# A nanobody against a DUF1326 domain-containing protein, mutation by mutation

The target is a bacterial DUF1326 domain-containing protein, and the binder is a nanobody. Residues are numbered sequentially along each chain as shown.

Target sequence: MTDPGWAMKGELVLSCNCTVFCPCVLSLGSHPPTEGYCQTWAGFRIDAGHFGEVDLSGLNLGLIMEIPGYMSRGNWTAGLFIDIRASVYAVKALTKIFTGKAGGTTSLLSILVGKFLGVEQVPITYETRDKTRIFQIPKIIDGAVTPIAGKDRDKDTVITNSEYWIAPEIIVARSDKSKMRAFGRNWNFAGRSAEICKLDWRGP

Starting nanobody sequence: QVQLVESGGGLVQPGRSLRLSCAASGYILSGSYVAWYRQAPGKQRELVASIFGDDLTKYADSVKGRFTISRDNGKNTVYLQMNSLKPEDTAVYYCNVGPGRYWGQGTQVTVSS

The predicted pose of the binder on its target:
């Protein structure tokens, strides 16, 4: 009688317009982004996942978000790209999850997102070469995100033990390339803030 | 470690009011996502109201104008004020914090003549 149980495990990468690592992440949304607003795209690789009996494993997603001020004040605009390989059932499940209507980890999106631009099914690739994550949606997103090295050059700079809703461990990164053209938007965040996290979301 | 204690449920007549409380220990509610859900026998659990940040709230259409979610940061407690109660509001009400992460055990609300 409850919404179907769901889970998604894998990795995500996020690129945004902040000129330094996003203060919203560190402040849990209580500090404005560096530019007074946030524009971001995120790429998701689902290694293992389900929504009830619907298999989500092996699918990739893209998400764009516009946040007009403080993250915690809501009124976000969001748009969703779903892997062209997804079944009709997987598209419906992922749309419910990413609009916050399936409960669980993503449920807060239902209060934060004020405008949903829609869903497009597109080819999506998510690759890792050395430490760089390459996320591409042909003609829409061309992204490459590399972790920032710490004092030990073989290790990443990581925020751990965080209450950040996306993940408790956040690899601090920078975008090598970050172009996005969709929904009438044209963004370029090369050289700006990025993050890499394990995807480990569930619901309801 | 984290504990949520709901209280304030009970049996009331239609048209009356109840105030539910969700008191937290081991988790700071100020600035957090907190939601009230309800589940009637044989039905899906449904979102009733949520609060996030300073003053961002959202309500299910079925309760808008009758229910109010609020927070007392000094007591680390979230409330659900339920006015003009209807038999259709009969359910077990659950407090959820940390989007899907922590749940209380629920408090029964029964609206019956």

Structures and outcomes alike were computed, by predicting each complex and judging its binding interface; nothing here was measured.

## Trial 1: Ser30Arg, Ser50His, Ile51Leu

The variant carrying Ser30Arg, Ser50His and Ile51Leu was predicted to gain affinity for the target relative to the starting design. It became the reference.

Binder residue 30 lies in the first complementarity-determining region (CDR1), and residues 50 and 51 lie in CDR2. Ser50 had made only slight contact with the target's Ile111. His50 hydrogen-bonded to the target's Ser110 and packed against Ile111, both on a helix. Arg30, like Ser30 before it, made no lasting contact, and Leu51 touched Ile111 as lightly as Ile51 had. Elsewhere, the binder's Tyr33 and Lys58 gave up their packing on Ile111, while its Arg101 gained a hydrogen bond to the backbone of the target's Ser162.

The larger, polar ring of His50 probably helped, since it could serve both a serine and an isoleucine. The three mutations arrived together, however, so the gain cannot be assigned to it alone.

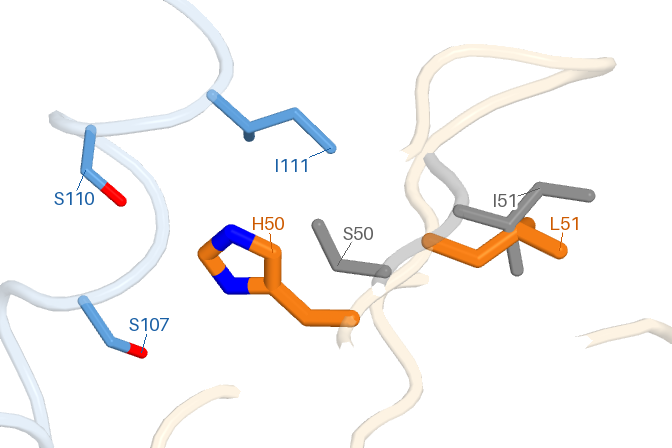
Close-up of Ser50His and Ile51Leu, with the old side chains in gray, the new ones in orange and the target's Ser107, Ser110 and Ile111 in blue. Each close-up shows one of several predicted models, with close polar atoms joined by dashes; the text goes by what most predictions agree on, which may be fewer bonds.

## Trial 2: His50Tyr, Phe52Trp, Tyr102His

Together, His50Tyr, Phe52Trp and Tyr102His were predicted to be strongly detrimental to binding the target, relative to the reference. The reference was kept.

In the reference, the binder's His50 hydrogen-bonded to the target's Ser110 and packed on Ile111. Phe52, also in CDR2, lay against the target's Ser72, Ile111 and Leu112. Tyr102, in CDR3, both hydrogen-bonded to and packed on the target's Glu163. The variant gave no reliable binding arrangement, so contacts for the new side chains could not be read.

Tyr50 and Trp52 are both bulkier than the residues they replaced, and the helix surface may not have had room for them. With three contact residues changed at once, the loss cannot be traced to any one.

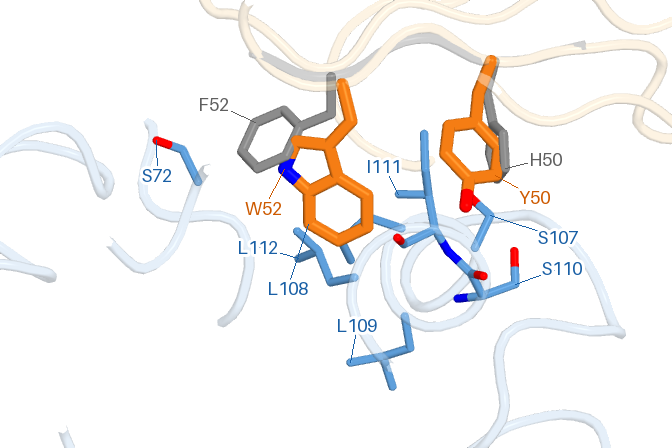
Close-up of His50Tyr and Phe52Trp, with the variant laid onto the earlier design's pose, near the target's Ser72, Ser110, Ile111 and Leu112.

## Trial 3: Gly98Asn

In the modelled Gly98Asn variant, the interaction with the target was strengthened. The mutation was carried forward into a new reference.

Residue 98 sits in the binder's CDR3, facing a target loop. Gly98 had made no lasting contact there. Asn98 formed hydrogen bonds with both the side chain and the backbone of the target's Glu163. Because this mutation was made alone, the predicted gain belongs to it.

The likely reason is polarity: glycine has no side chain to offer, whereas asparagine's amide suits a polar, charged neighbor such as Glu163.

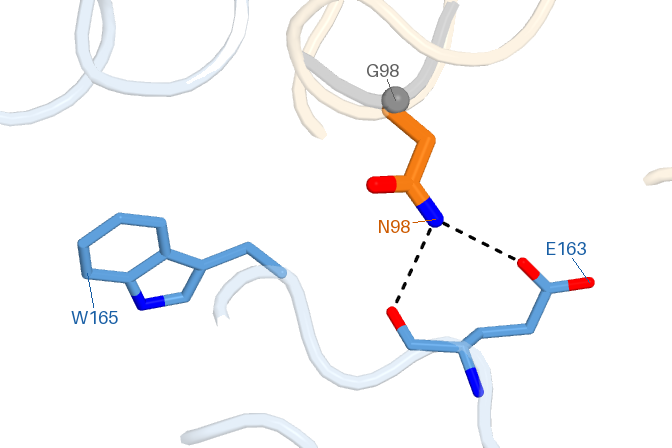
Close-up of Gly98Asn beside the target's Glu163 and Trp165.

## Trial 4: Lys58Arg, Asn98Met, Arg101Tyr

Computationally, the binder carrying Lys58Arg, Asn98Met and Arg101Tyr bound far less favorably than the reference. None of the three was kept.

Lys58, in the binder's CDR2, had hydrogen-bonded to the backbone of the target's Ser110 and packed on Ile111. Arg58 kept the hydrogen bond but lost the packing. In CDR3, Met98 gave up both hydrogen bonds to the target's Glu163 and packed on Thr105 and Leu108 instead. Arg101 had formed a salt bridge with Glu163 and hydrogen bonds to the backbone of Ser162 and Tyr164; Tyr101 made none of these and lay against the target's Gly104 and Thr105.

The likeliest explanation is that Glu163 lost its polar and charged partners, and that the new packing did not make up for them. The separate shares of the three mutations remain unknown.

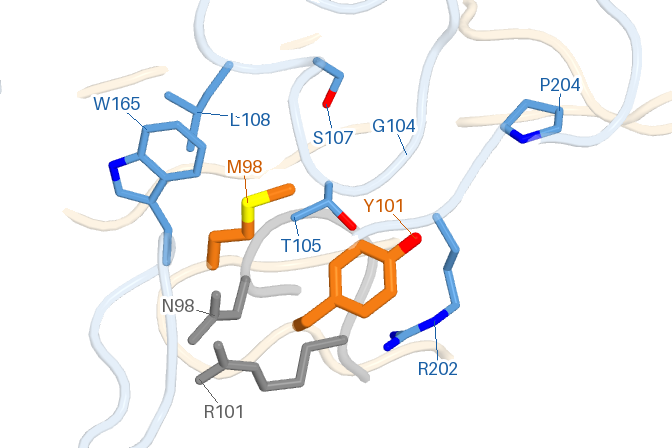
Close-up of Asn98Met and Arg101Tyr, with the target's Gly104, Thr105, Leu108 and Trp165 among the residues drawn.

## Trial 5: Pro99His

In silico, Pro99His should lower affinity for the target, and by a large margin. The reference stayed as it was.

Pro99, in the binder's CDR3, had packed against the target's Thr105, Leu108 and Trp165. With histidine there, no dependable pose emerged, so the fate of those contacts is unknown. This was a single mutation, which ties the predicted loss directly to position 99.

A plausible reason is polarity: the nonpolar proline matched Leu108 and Trp165 better than histidine's polar ring would.

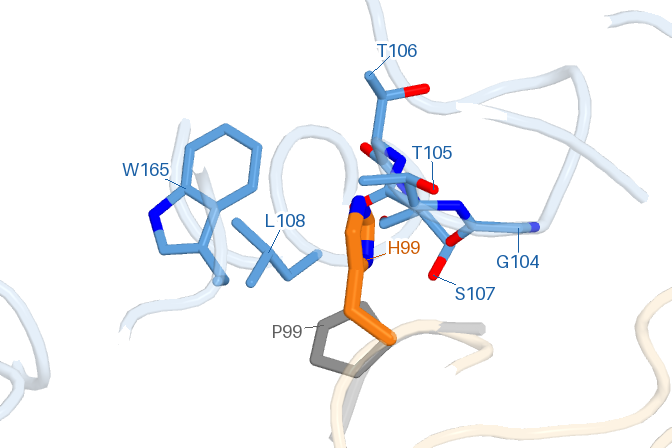
Close-up of Pro99His, with the variant laid onto the earlier design's pose, near the target's Thr105, Leu108 and Trp165.

## Trial 6: Lys58Val

Summary line: Lys58Val and binding to the target. Predicted direction: downward, by a large margin. Lysine was retained.

The binder's Lys58 had combined a hydrogen bond to the backbone of the target's Ser110 with packing on Ile111. The valine variant produced no trustworthy arrangement from which to read contacts. As the only change made, it shows that the model depended on what lysine supplied.

Valine is nonpolar and could still have suited Ile111, but its side chain cannot hydrogen-bond. Losing the bond to Ser110 is therefore the probable cause.

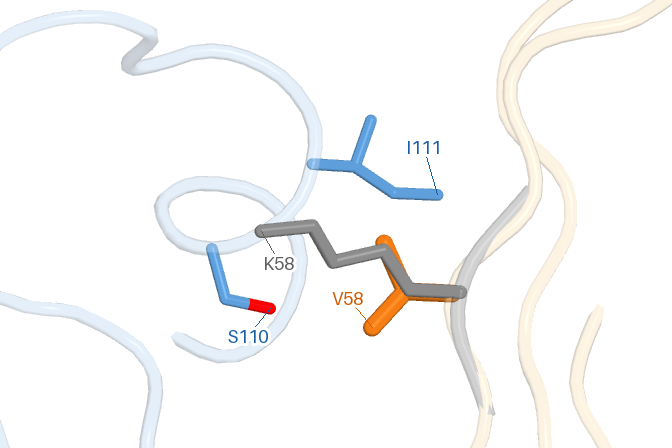
Close-up of Lys58Val, with the variant laid onto the earlier design's pose, near the target's Ser110 and Ile111.

## Trial 7: Phe52Asn

The Phe52Asn variant was predicted to lose much of its affinity for the target. The reference did not change.

The binder's Phe52 had lain across the target's Ser72, Ile111 and Leu112, bringing two target helices into one contact patch. No settled pose was predicted for the asparagine variant. The mutation stood alone, so the result speaks for this position.

Asparagine is smaller and polar, and it probably could not replace the broad nonpolar surface that phenylalanine offered to Ile111 and Leu112.

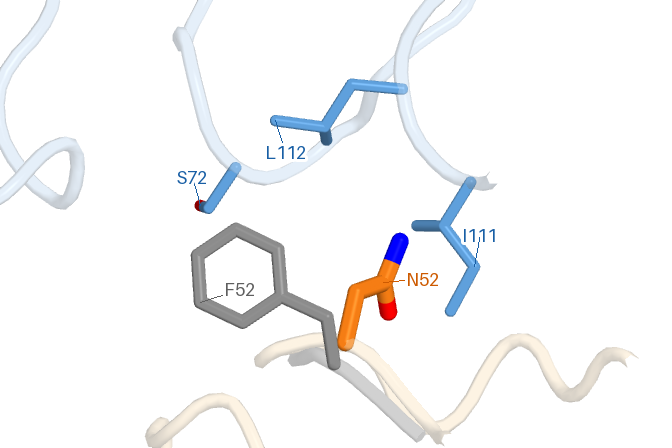
Close-up of Phe52Asn, with the variant laid onto the earlier design's pose, near the target's Ser72, Ile111 and Leu112.

## Trial 8: His50Leu, Leu56Phe, Tyr102Lys

The combination of His50Leu, Leu56Phe and Tyr102Lys was likely, relative to the reference, to be highly detrimental to binding the target. It was set aside.

All three positions were in use. The binder's His50 hydrogen-bonded to the target's Ser110 and packed on Ile111; Leu56, also in CDR2, packed on Arg73 and Ile111; and Tyr102 hydrogen-bonded to and packed on Glu163. The prediction gave no clear placement for the replacements.

Leu50 could not have hydrogen-bonded to Ser110, which may have contributed. Lys102 carried a charge opposite to that of Glu163, so simple charge matching does not explain the result, and the three effects cannot be separated.

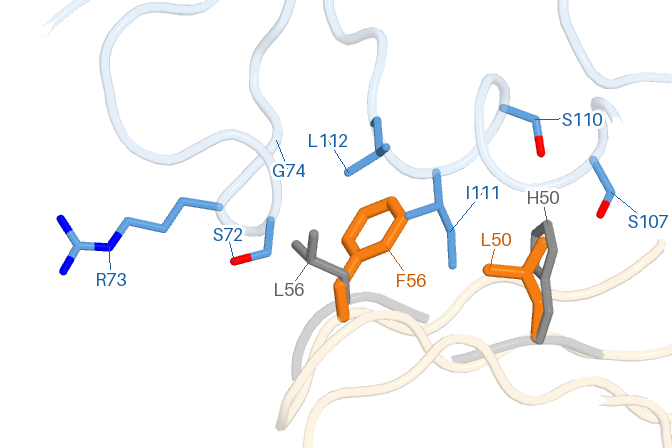
Close-up of His50Leu and Leu56Phe, with the variant laid onto the earlier design's pose, near the target's Arg73, Ser110 and Ile111.

## Trial 9: Tyr33Leu, Lys58His, Pro99Val

In the modelled variant with Tyr33Leu, Lys58His and Pro99Val, the interaction with the target was greatly weakened. The reference remained in place.

Here the binder settled in a different position on the target. Tyr33, in CDR1, had hydrogen-bonded to the target's Ser107 and packed on Leu108, but Leu33 packed on Gly29 and Ser30. His58 lay against Tyr70 and Arg73 rather than Ser110 and Ile111. Val99 met Met71 and Ser72 instead of Thr105, Leu108 and Trp165.

Leu33 and Val99 are nonpolar, so greasy character alone was evidently not enough to hold the original site. Which mutation moved the binder cannot be told from the contacts.

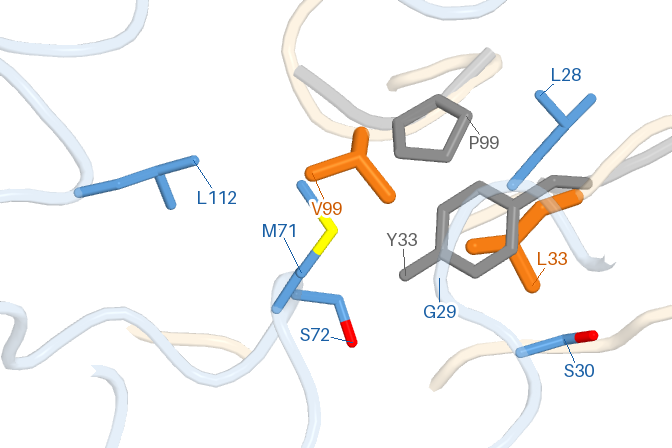
Close-up of Tyr33Leu and Pro99Val, with the old binder laid onto the new pose, near the target's Gly29, Ser30, Met71 and Ser72.

## Trial 10: Tyr33Ser, Phe52Thr, Pro99Asp

Computationally, the binder carrying Tyr33Ser, Phe52Thr and Pro99Asp bound much less favorably than the reference. It was not carried forward.

The reference used the binder's Tyr33 against the target's Ser107 and Leu108, Phe52 against Ser72, Ile111 and Leu112, and Pro99 against Thr105, Leu108 and Trp165. No convincing pose was found for the variant.

Two aromatic side chains had become small and polar, and a nonpolar proline had become a charged aspartate. The likely result was a poorer match to the target's nonpolar residues, though the shares of the three mutations were not separated.

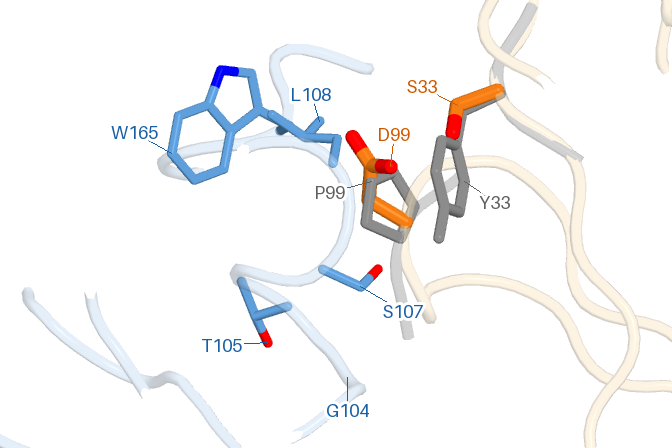
Close-up of Tyr33Ser and Pro99Asp, with the variant laid onto the earlier design's pose, near the target's Thr105, Ser107, Leu108 and Trp165.

## Trial 11: Pro99Thr

In silico, Pro99Thr should lower affinity for the target, a plain loss but a lesser one than Pro99His was predicted to cause. Proline stayed in the reference.

Thr99 still packed on the target's Thr105 and Leu108, as Pro99 had, but no longer reached Trp165. This single mutation thus kept most of the local contact and was still predicted to bind less well.

The missing contact with Trp165 is the most visible difference. Threonine's more polar side chain was probably a weaker match for that large aromatic residue.

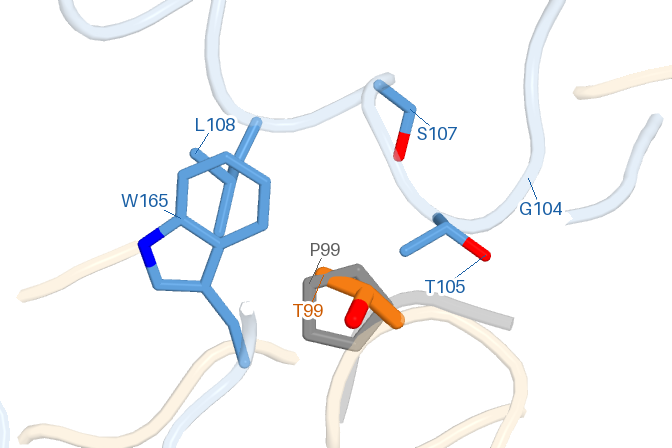
Close-up of Pro99Thr near the target's Thr105, Leu108 and Trp165.

## Trial 12: Tyr33Leu, Leu56Glu, Tyr102Arg

Summary line: Tyr33Leu, Leu56Glu, Tyr102Arg and binding to the target. Predicted direction: steeply downward. All three were dropped.

In the reference, the binder's Tyr33 hydrogen-bonded to the target's Ser107 and packed on Leu108, Leu56 packed on Arg73 and Ile111, and Tyr102 hydrogen-bonded to and packed on Glu163. The variant's pose was too uncertain to show what replaced these contacts.

Glu56 would have set a charge near the nonpolar Ile111, a probable mismatch even with the oppositely charged Arg73 nearby. The other two mutations may have mattered as much.

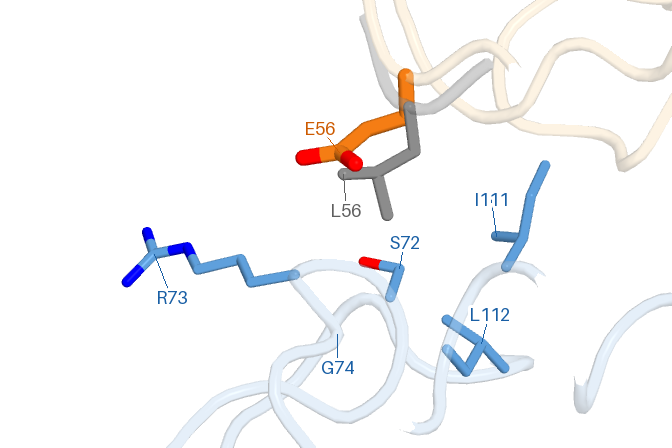
Close-up of Leu56Glu, with the variant laid onto the earlier design's pose, near the target's Arg73 and Ile111.

## Trial 13: Tyr33Met, His50Leu, Thr57Ser

The variant carrying Tyr33Met, His50Leu and Thr57Ser was predicted to lose a great deal of affinity for the target. The reference stood.

The binder shifted on the target. Met33 packed on Trp165 rather than meeting Ser107 and Leu108, and Leu50 packed on Leu108 after losing the hydrogen bond to Ser110 and the packing on Ile111. Thr57, in CDR2, had barely reached Ile111, and Ser57 made no lasting contact. The binder's framework residue Tyr37 gained a hydrogen bond to the target's Ser107 but lost its contacts with Gly104 and Pro204.

Met33 and Leu50 both lack the polar groups that had served the helix serines, a likely part of the loss. The individual effects remain entangled.

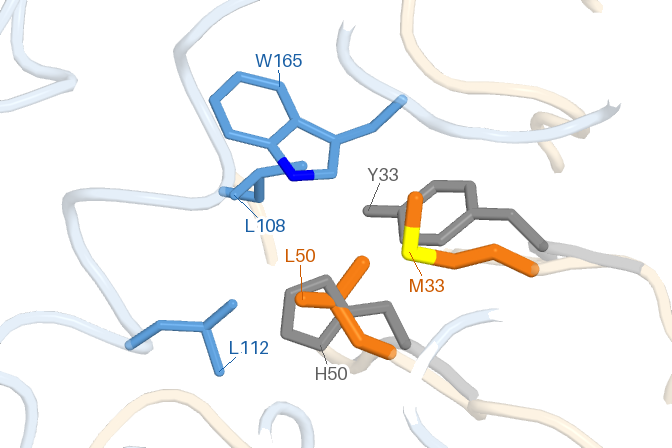
Close-up of Tyr33Met and His50Leu, with the old binder laid onto the new pose, near the target's Leu108, Leu112 and Trp165.

## Trial 14: Tyr27Arg, Leu51Ala, Pro99Ser

Tyr27Arg, Leu51Ala and Pro99Ser together were likely, relative to the reference, to be severely detrimental to binding the target. No change was adopted.

Tyr27, in the binder's CDR1, had packed on the target's Glu163; Arg27 made no lasting contact, despite its opposite charge. Ala51 touched Ile111 as faintly as Leu51 had. Ser99 gained hydrogen bonds to the backbone of the target's Thr105, through both its side chain and its own backbone, but lost the packing on Leu108 and Trp165.

The extra hydrogen bonds apparently did not compensate for the lost nonpolar and aromatic contacts. How much each mutation cost is unresolved.

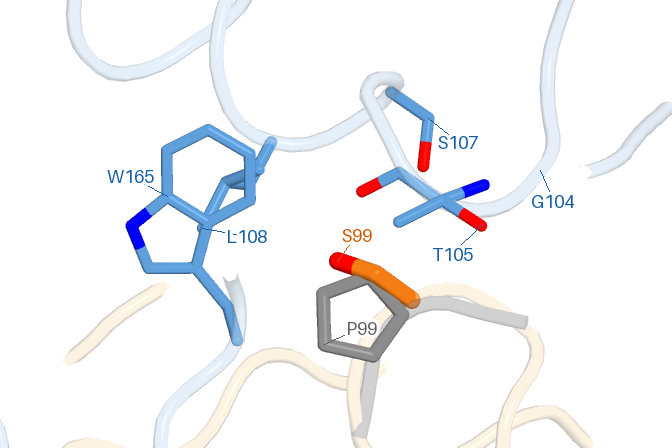
Close-up of Pro99Ser near the target's Thr105, Leu108 and Trp165.

## Trial 15: Tyr33Phe, Thr57Asn, Arg101Trp

In the modelled variant with Tyr33Phe, Thr57Asn and Arg101Trp, the interaction with the target was severely weakened. The reference was unchanged.

Before the change, the binder's Tyr33 hydrogen-bonded to the target's Ser107, Thr57 grazed Ile111, and Arg101 joined a salt bridge to Glu163 with hydrogen bonds to the backbone of Ser162 and Tyr164. No well-defined pose was obtained afterward.

Trp101 has no positive charge to pair with Glu163, which probably hurt. Phe33 also lacks tyrosine's hydroxyl, so the blame cannot be fixed on one position.

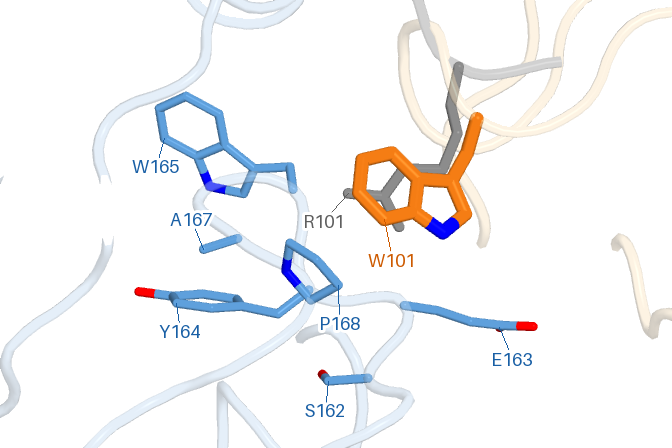
Close-up of Arg101Trp near the target's Ser162, Glu163 and Tyr164.

## Trial 16: Pro99Lys

Computationally, the binder carrying Pro99Lys bound far less favorably than the reference. Proline was kept once more.

The contacts at stake were again those of the binder's Pro99 with the target's Thr105, Leu108 and Trp165. The lysine variant yielded no dependable pose. Since nothing else was changed, the large predicted loss belongs to this substitution.

Lysine is long and charged, and it was probably a poor match for a spot lined by Leu108 and Trp165.

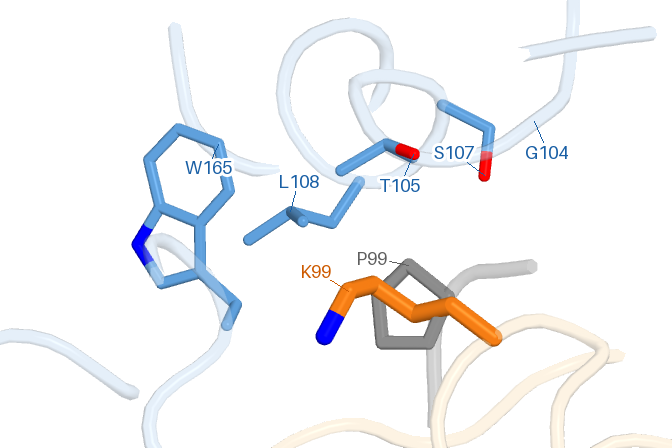
Close-up of Pro99Lys near the target's Thr105, Leu108 and Trp165.

## Trial 17: Tyr27Val, Leu56Phe, Arg101Phe

In silico, Tyr27Val, Leu56Phe and Arg101Phe together should sharply lower affinity for the target. The reference was retained.

The binder's Tyr27 had packed on the target's Glu163, Leu56 on Arg73 and Ile111, and Arg101 had held Glu163 by a salt bridge while hydrogen-bonding to the backbone of Ser162 and Tyr164. The variant's binding arrangement could not be predicted with any assurance.

Phe101, being uncharged, could not have kept the salt bridge, a reasonable partial explanation. The other two mutations were not tested separately.

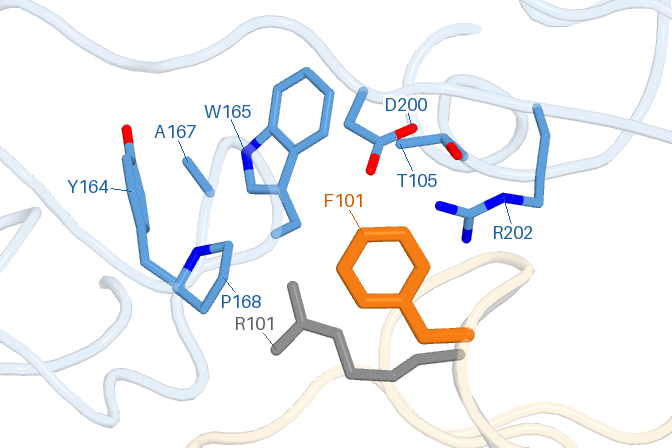
Close-up of Arg101Phe, with the target's Thr105, Tyr164 and Trp165 among the residues drawn.

## Trial 18: Ser32Ala, Asp54Glu, Gly100Ala

Summary line: Ser32Ala, Asp54Glu, Gly100Ala and binding to the target. Predicted direction: upward. All three were carried forward.

Residue 32 lies in the binder's CDR1 and residue 54 in CDR2; neither made lasting contact with the target before or after the change. In CDR3, Gly100 had only brushed the target's Gly104 and Thr105, whereas Ala100 packed on both.

Alanine's small methyl group probably added useful contact surface here. The contacts reveal no role for Ala32 or Glu54, but their contribution cannot be excluded.

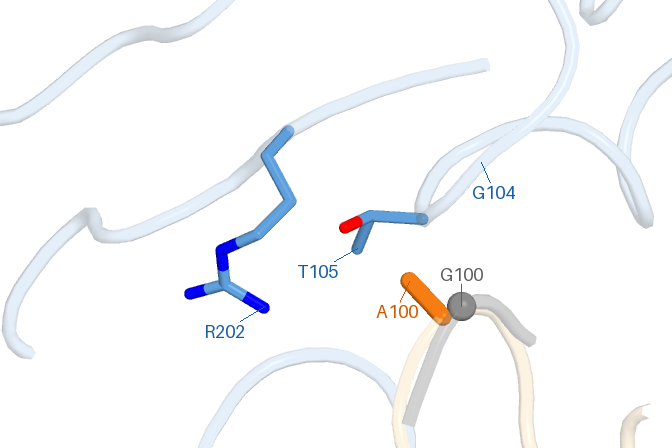
Close-up of Gly100Ala near the target's Gly104, Thr105 and Arg202.

## The overall best design

The design from trial 18 was the overall best, and its predicted binding was far better than that of the starting nanobody.

Final nanobody sequence: QVQLVESGGGLVQPGRSLRLSCAASGYILRGAYVAWYRQAPGKQRELVAHLFGEDLTKYADSVKGRFTISRDNGKNTVYLQMNSLKPEDTAVYYCNVNPARYWGQGTQVTVSS

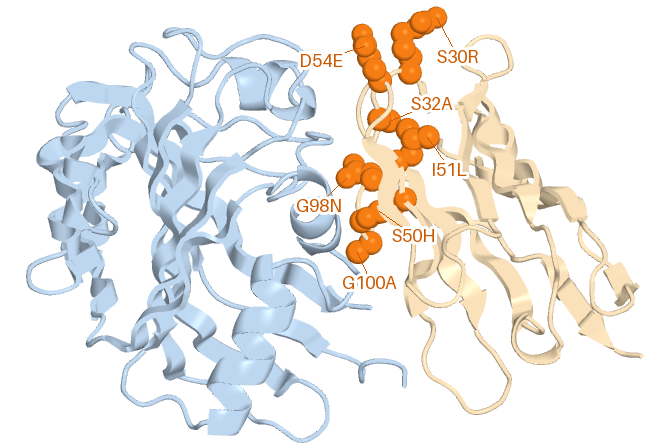
The whole final complex, with the target in pale blue, the binder in pale orange and the side chains that differ from the start as orange spheres.

## What this target wants from a binder

The predictions favor a binder that fills the nonpolar helix surface and also answers the polar loop around Glu163. The firmest lessons come from single mutations. At position 99, proline was favored against Thr105, Leu108 and Trp165; threonine was worse, and histidine and lysine far worse. At 52, phenylalanine suited Ile111 and Leu112, and asparagine did not. At 58, lysine was favored for joining a hydrogen bond at Ser110 to packing on Ile111, a pairing that valine could not supply. At 98, asparagine was favored for its hydrogen bonds to Glu163.

Other preferences are less certain, because the mutations came in groups. Arg101 fits Glu163 by charge, and every aromatic replacement there belonged to a failing combination. Tyr33, His50, Leu56 and Tyr102 also seem worth keeping, since every later combination that altered them was predicted to bind far worse. Ala100 appears helpful, though it arrived with two other changes.

The predictions advise against placing polar or charged side chains at 99, giving up the aromatic surface at 52, or changing several contact residues at once. New hydrogen bonds or packing did not reliably repay the loss of established contacts. Small additions where the binder barely touched the target, as at 98 and perhaps 100, looked more promising.